Target, a thioesterase domain-containing protein from Eubacteriales: MRSEIMDGILRHIHPSGGIENAKLLEVSPGHAKLSVEITQKALNLYGNVHGGFLFSLCDTAAGMSTYAYETANVTECSSINFLRGVNTGTIYIESNAIHKGRKTVVNQVTVTNDAGKLVASASFTMFLIAPI

Starting design, a 94-residue minibinder: GLRAEMKAALKKLGFSKKEQSESVDNALEFARRVKEEKAKAKDEDVSVSLKIRGPLRNPGFVAMVLFQLLSQYVGLDLIGAKVTVRNVLSPKSQ

Here is the predicted structure of the unmutated complex.
Amino acid sequence: MRSEIMDGILRHIHPSGGIENAKLLEVSPGHAKLSVEITQKALNLYGNVHGGFLFSLCDTAAGMSTYAYETANVTECSSINFLRGVNTGTIYIESNAIHKGRKTVVNQVTVTNDAGKLVASASFTMFLIAPI
Amino acid sequence: GLRAEMKAALKKLGFSKKEQSESVDNALEFARRVKEEKAKAKDEDVSVSLKIRGPLRNPGFVAMVLFQLLSQYVGLDLIGAKVTVRNVLSPKSQ
Repeated sequence: MRSEIMDGILRHIHPSGGIENAKLLEVSPGHAKLSVEITQKALNLYGNVHGGFLFSLCDTAAGMSTYAYETANVTECSSINFLRGVNTGTIYIESNAIHKGRKTVVNQVTVTNDAGKLVASASFTMFLIAPI
Repeated sequence: GLRAEMKAALKKLGFSKKEQSESVDNALEFARRVKEEKAKAKDEDVSVSLKIRGPLRNPGFVAMVLFQLLSQYVGLDLIGAKVTVRNVLSPKSQ
């Protein structure tokens, strides 16, 4: 993978909100996997990871997986199901392209906890802007 | 308050005053709908939409900021909810 593409992939990690702790485990065209250790910054008033934290991680993974096609992209629309609370430990975010078209990529994204249980499930449609 | 903090955060993300006002109103309505639908549905899945109007750099981060503020101020609980987020592009970005 060209270093310019990898640099762009890594810039998808936002520098705050607990997202800065994400580690890129795998990336290839149409695939990305992250891990993140949960910190207090990510918790809602009920002591569970708030939905925005999960959503941002899913968006990041989908963006990374799509950027790996060497294509600039933005998220056009998304749907996420919040299935299970999590408050400590490590979560894993995995994005896989289930459709790649001329102007769009559709990604299925999952979040799992340390026990392998599904925390969230999402679909992210990326609009392809231009080759990099 | 909550409105002011959401507007300030969106301003830092490049939203215009109109985009700030519209997105904040949409986020507050979204939170109200989540609470109403969860109260009605008991243990059934709830489906609610959020529309964000503004510059579409880092749409996931925009959603994170709004949801974080809602979580902090009004205790928004999304377990059991399906959330659809639509990013509305300006006409000139088509």

The site combines a helical surface with an exposed strand edge. The binder's third helix lies against target Gly52, Phe53, Phe55, Ser56 and Asp59, while its second strand forms backbone hydrogen bonds along target Glu76 to Phe82. The binder loop between them reaches target Tyr46 and Phe82.

All structures and binding effects here are inferred by computation, not measured. Each mutant is compared with the parent sequence, the best design so far, and mutations always refer to the binder.

## Mutant 1: P59K+D77L

Binder Pro59, in the helix, rests on target Thr75, and binder Asp77, in the loop, on target Tyr46. After P59K+D77L, does the binder bind more or less avidly?

Result: Less avidly, the prediction suggests, so the parent stays. No reliable bound arrangement emerges, leaving no contacts to show which mutation is responsible.

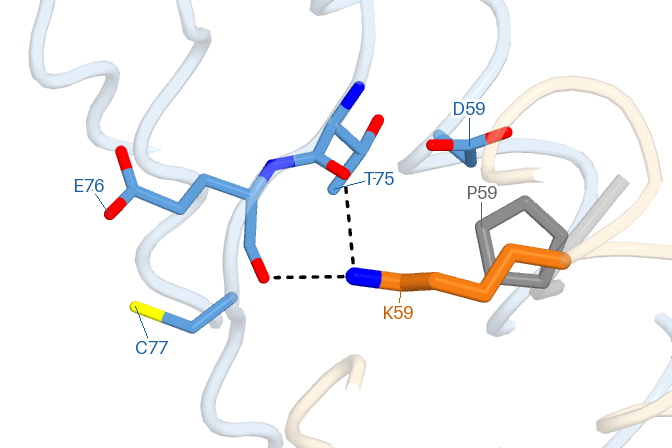
P59K near target Asp59, Thr75 and Glu76, with the old side chain gray, the new one orange and target residues blue. The close-ups each come from a single predicted structure, whose polar contacts are dashed; the description keeps to bonds found in a majority of the models.

## Mutant 2: P59I

Binder Pro59 sits against target Thr75. What does P59I alone do to target engagement?

Result: Stronger engagement is predicted, and this becomes the parent sequence. Ile59 keeps the contact, and binder Ile79 gains one with target Gly85. Removing proline's backbone constraint may help the helix settle.

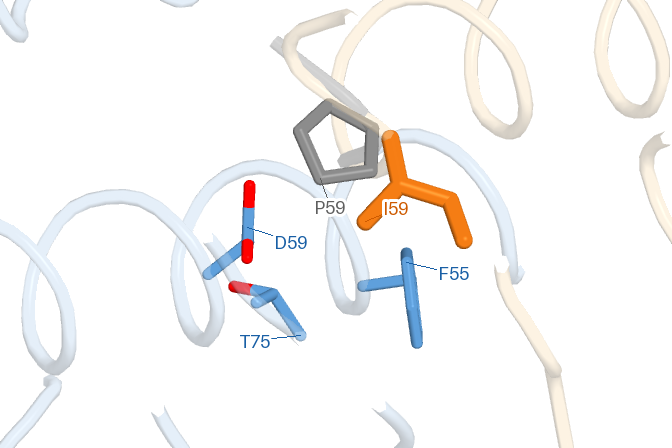
P59I beside target Phe55, Asp59 and Thr75.

## Mutant 3: K17E+I59F

Binder Lys17, in the second helix, has no lasting target contact, while Ile59 meets target Thr75. Would you expect K17E+I59F to loosen the binder's hold?

Result: Yes, the modelled hold loosens, and the parent stays. Glu17 makes no steady contact either, and Phe59 still meets Thr75. Binder Phe67 and Ile79 gain contacts with target Phe55 and Arg84 respectively, but binder Asn87 loses its hydrogen bond to the Thr75 backbone. That loss may matter, though neither mutation can be singled out.

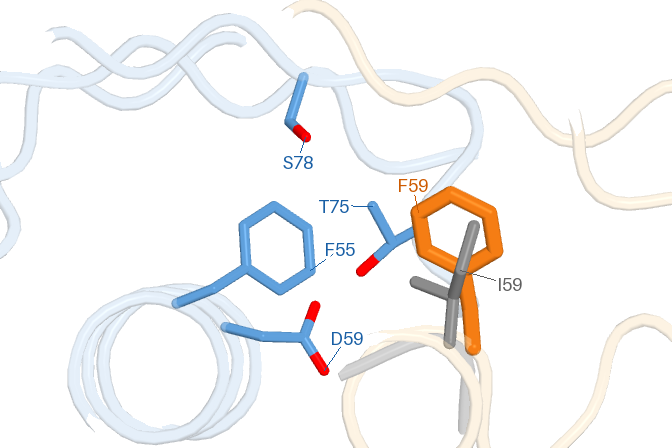
I59F among target Phe55, Asp59, Thr75 and Ser78.

## Mutant 4: A63I+T84N

Binder Ala63, in the helix, touches target Phe55, and Thr84, in the binder strand, grazes target Ser78 and Ser79. What is the expected effect of A63I+T84N?

Result: It is expected to enhance binding, and both mutations carry forward. Ile63 offers Phe55 a larger nonpolar surface, and Asn84 hydrogen-bonds to Ser79. Either or both could explain the gain.

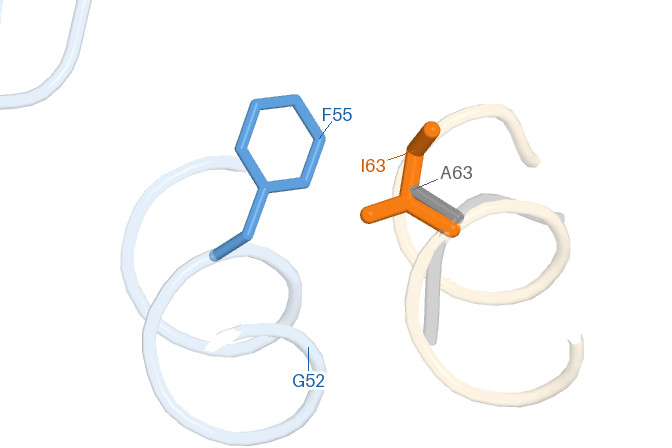
A63I beside target Gly52 and Phe55.

## Mutant 5: F61L+K82P

The binder's helical Phe61 lies against target His14, and its strand residue Lys82 against target Asn81. Does F61L+K82P make the binder stick better?

Result: No, predicted binding is far worse, and the pair is dropped. Leu61 only brushes target Ser16 and Ser56, and Pro82 scarcely reaches target Ile80 and Asn81. Among other changes, binder Ala81 loses its backbone hydrogen bond with target Phe82. Proline plausibly distorts the strand, and losing the aromatic ring may add to the cost.

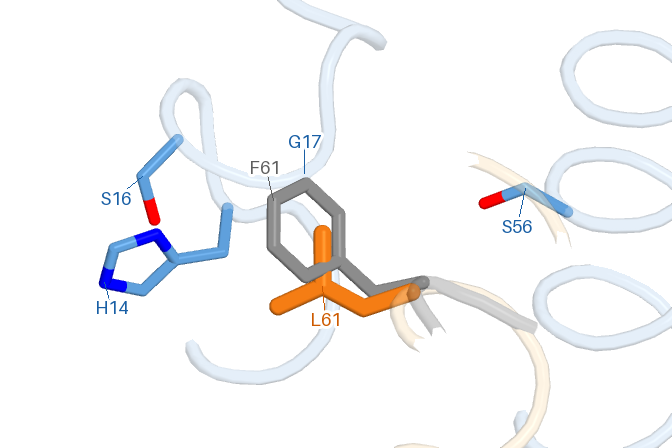
F61L near target His14, Ser16 and Ser56.

## Mutant 6: I59T

Binder Ile59 rests on target Thr75. After I59T, is binding more or less avid?

Result: Apparently neither; computed binding is about the same, and Ile59 stays. Thr59 only skims target Phe55, Asp59 and Thr75, while binder Gln68 picks up target His50. Close packing at position 59 seems dispensable.

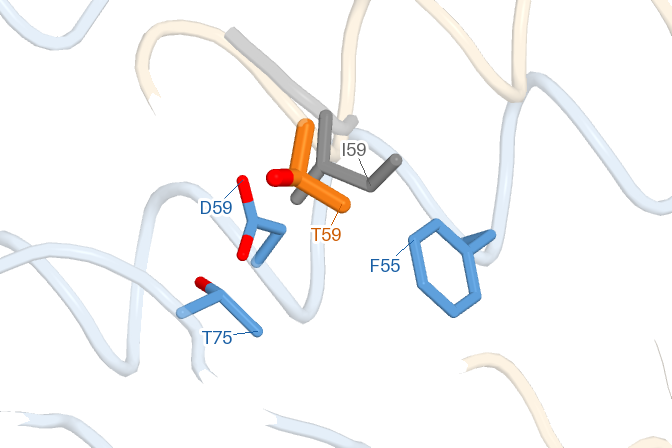
I59T beside target Phe55, Asp59 and Thr75.

## Mutant 7: G80V+N84S

In the binder strand, Gly80 pairs with the backbone of target Phe82, and Asn84 hydrogen-bonds to target Ser79. What consequence would you predict for G80V+N84S?

Result: Much weaker engagement is predicted, so neither is kept. Val80 retains the backbone bond, but Ser84 hardly touches target Ser78 and Ser79. The lost hydrogen bond may contribute, as may valine's bulk where glycine allows flexibility.

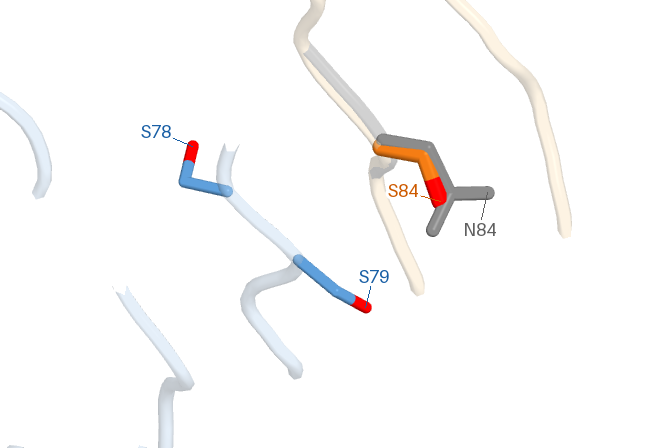
N84S opposite target Ser78 and Ser79.

## Mutant 8: M64T

Binder Met64 extends from the helix among target Gly17, Ile19, Gly52, Phe53 and Ser56. Would you expect M64T to loosen the hold?

Result: Yes, the predicted hold loosens greatly, and Met64 stays. Thr64 hydrogen-bonds to Ser56 and the Gly52 backbone but gives up the broad packing. A short polar side chain apparently cannot replace a long nonpolar one in this pocket.

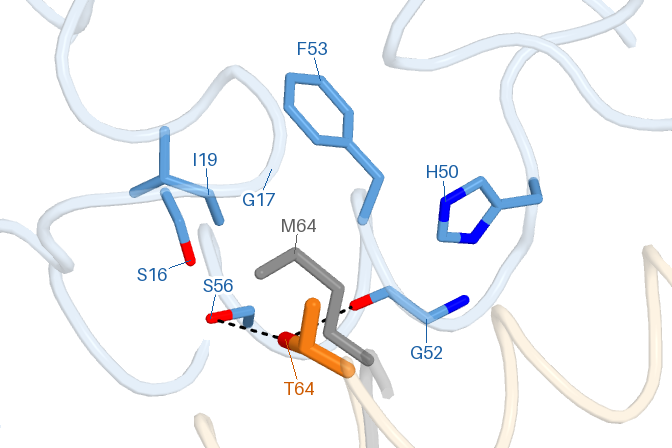
M64T among target Gly17, Ile19, Gly52, Phe53 and Ser56.

## Mutant 9: V85W+R86W

In the binder strand, Val85 touches target Phe55 and pairs with the backbone of target Ser78, while Arg86 grazes target Glu76. What effect should V85W+R86W have?

Result: It is expected to diminish binding sharply, and the parent stays. The binder cannot be placed with confidence. Tryptophan may be too bulky for the space valine occupies, though the mutations are not tested separately.

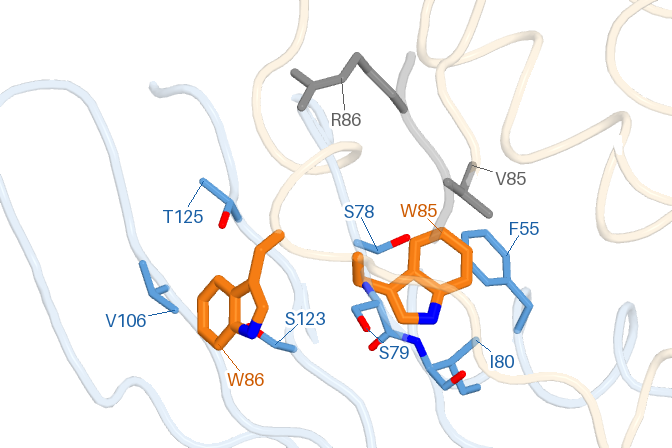
V85W+R86W overlaid on the parent's pose, near target Phe55, Ser78, Ile80 and Val106.

## Mutant 10: V83E+V85A

Binder Val83 and Val85 pair with the backbone at target Ile80 and Ser78, and lean on target Phe82 and Phe55, respectively. Does V83E+V85A improve sticking?

Result: No, modelled binding is far worse, and both are discarded. No dependable pose emerges. A charge beside one aromatic ring and reduced packing on the other could both be costly.

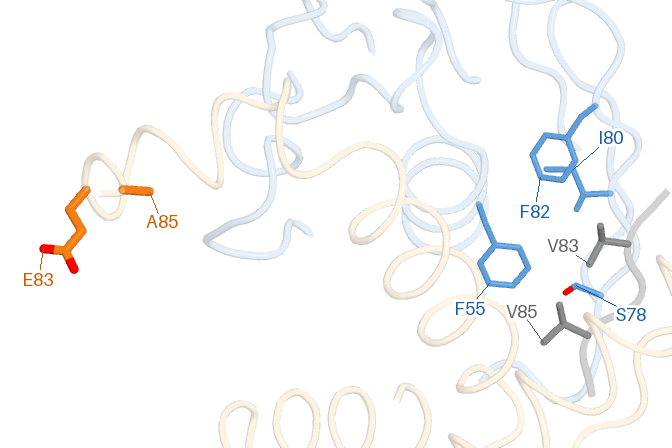
V83E+V85A overlaid on the parent's pose, with target Phe55, Ser78, Ile80 and Phe82.

## Mutant 11: F67L+K82I

Binder Phe67, in the helix, covers target Gly51 and Gly52, and binder Lys82 meets target Asn81. After F67L+K82I, does the binder bind more or less avidly?

Result: Far less avidly, by prediction, so the parent stays. Leu67 keeps Gly52 but not Gly51, and Ile82 still meets Asn81. A broad ring may suit the glycine surface better, but these modest contact changes do not fully explain the drop.

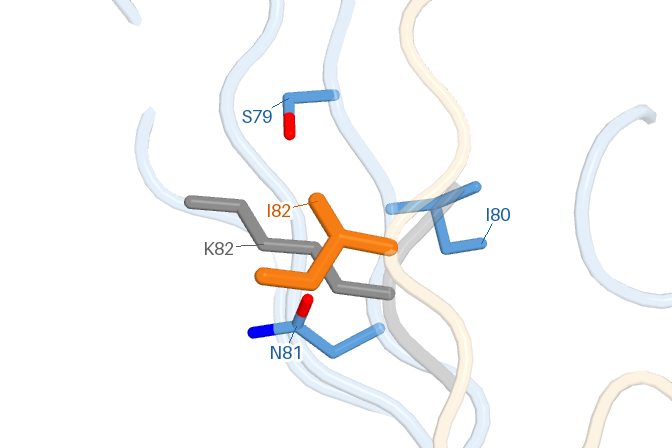
K82I beside target Ser79, Ile80 and Asn81.

## Mutant 12: G60T+S71T

In the binder helix, Gly60 hydrogen-bonds through its backbone to target Asp59, and Ser71 brushes target Asn44 and Leu45. How would G60T+S71T change engagement?

Result: Computed engagement is much weaker, and neither carries forward. Thr60 touches target Ser56 and hydrogen-bonds to Asp59, while Thr71 meets target Asn44 and His50. However, binder Ile59, Met64 and Ile79 lose target Thr75, Phe53 and Gly85, respectively. The added bulk may unseat the helix.

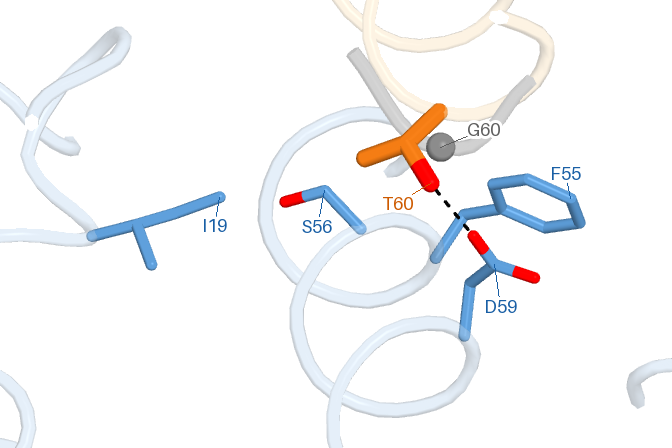
G60T near target Ile19, Phe55, Ser56 and Asp59.

## Mutant 13: I59Y+M64T

Binder Ile59 contacts target Thr75, and binder Met64 fills the pocket around target Ile19 and Phe53. Would I59Y+M64T loosen the hold?

Result: Yes, the modelled hold is far looser, and the parent stays. Tyr59 keeps Thr75, adds target Phe55 and hydrogen-bonds to target Ser78. Thr64 touches and hydrogen-bonds to target Gly52 and Ser56, and binder Asn87 loses its backbone pairing with target Glu76. Since M64T alone fares badly, it probably accounts for much of the loss.

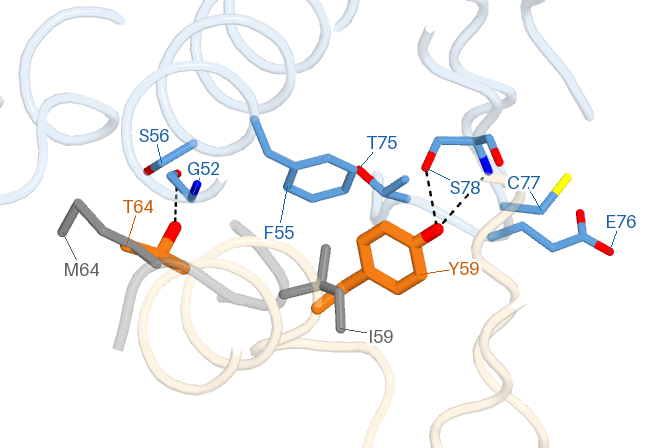
I59Y+M64T with target Gly52, Phe55, Ser56, Thr75 and Ser78.

## Mutant 14: I59F+N87Q

Binder Ile59 touches target Thr75, and Asn87, in the binder strand, pairs with the backbone of target Glu76. What is the expected effect of I59F+N87Q?

Result: It is expected to enhance binding, and this becomes the parent sequence. Phe59 spans target Phe55 and Thr75, Gln87 keeps the pairing and hydrogen-bonds to the Thr75 backbone, and binder Arg86 gains target Cys77. Glutamine's extra reach may supply the bond that Asn87 loses alongside Phe59 in mutant 3, though neither mutation is isolated.

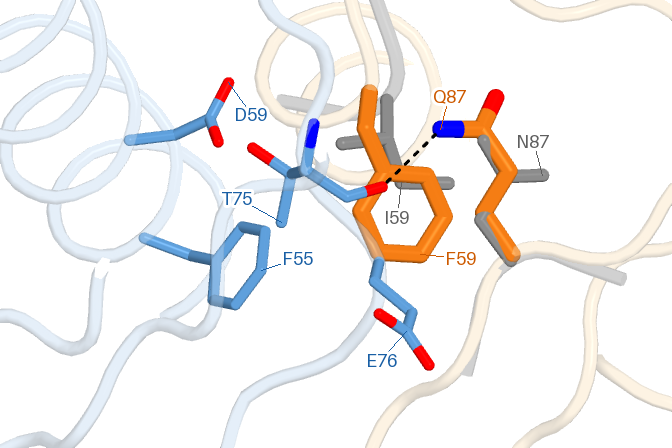
I59F+N87Q near target Phe55, Asp59, Thr75 and Glu76.

## Mutant 15: M64F

Binder Met64 nestles among target Ile19, Gly52, Phe53 and Ser56. Does M64F make the binder stick better?

Result: No, predicted binding stays roughly level, and Met64 is retained. Phe64 contacts target Gly17, Ile19, His50, Gly52 and Phe53, suggesting that another large nonpolar side chain can fill this pocket.

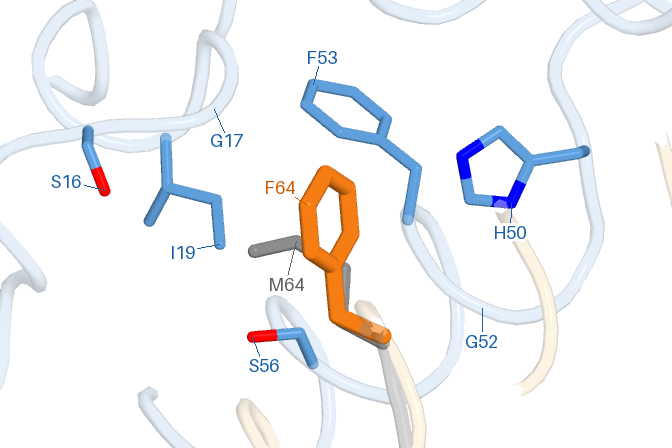
M64F among target Gly17, Ile19, His50, Gly52 and Phe53.

## Mutant 16: L78F

Binder Leu78, in the loop, rests against target Phe82. After L78F, is binding more or less avid?

Result: Less avid, according to the prediction, so Leu78 stays. Phe78 keeps Phe82 and adds target Gly51, so the contacts alone do not explain the decline. The rigid ring may fit less comfortably.

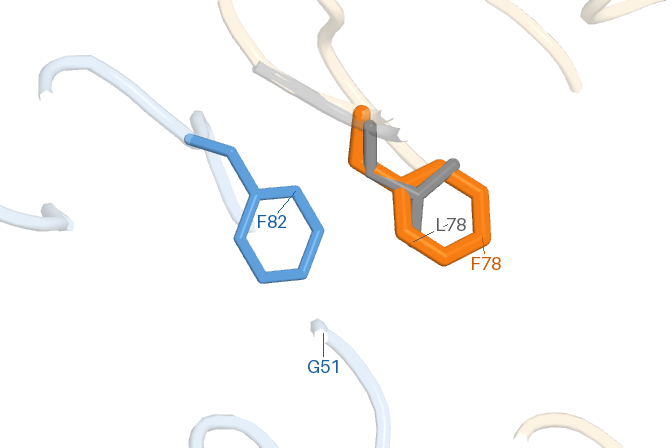
L78F beside target Gly51 and Phe82.

## Mutant 17: Q72Y+N84Y

Binder Gln72, in the helix, just reaches target Leu45, and binder Asn84 hydrogen-bonds to target Ser79. What does Q72Y+N84Y mean for engagement?

Result: Much weaker engagement is predicted, and the parent stays. The binder shifts, placing Tyr72 on target Ile5 and Ile9, and Tyr84 along target Cys77 to Ser79 without the hydrogen bond. Other contacts form, but binder Phe59, Gly60 and Phe61 lose target Thr75, Asp59 and His14, respectively. Either new ring might drive the displacement.

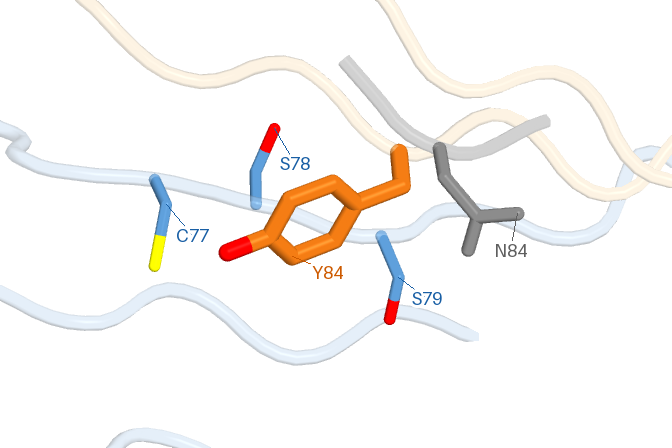
N84Y beside target Cys77, Ser78 and Ser79.

## What the target wants

The best design is mutant 14: GLRAEMKAALKKLGFSKKEQSESVDNALEFARRVKEEKAKAKDEDVSVSLKIRGPLRNFGFVIMVLFQLLSQYVGLDLIGAKVNVRQVLSPKSQ

It carries P59F+A63I+T84N+N87Q relative to the start and is predicted to bind far better, with a confidently modelled interface.

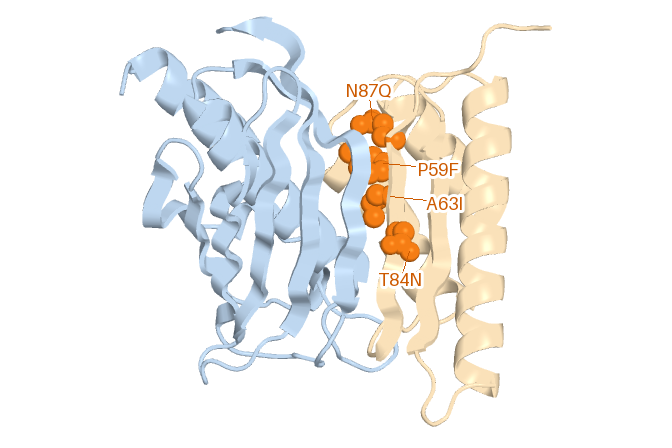
The final complex, with the target pale blue, the binder pale orange and side chains changed from the start as orange spheres.

The predictions favor a closely seated binder helix with a large nonpolar residue, methionine or phenylalanine, at position 64. Binder position 59 is more tolerant: isoleucine outranks proline, and threonine does about as well as isoleucine. Paired mutations suggest, less directly, keeping binder Gly60 small, Phe61 and Phe67 aromatic, and Ile63 against target Phe55.

They also favor unbroken backbone pairing along target Glu76 to Phe82. Again on paired evidence, the preferred binder strand has glycine at 80, compact valines at 83 and 85 facing the target's rings, and amides at 84 and 87 bonding to target Ser79 and Thr75. In the binder loop, leucine suits position 78 better than phenylalanine.

The predictions argue against threonine at binder position 64, and counsel caution with proline in the strand, charge at 83, and extra bulk at 60, 80 and 84 to 86. New contacts alone do not ensure better predicted binding, especially when they displace existing ones.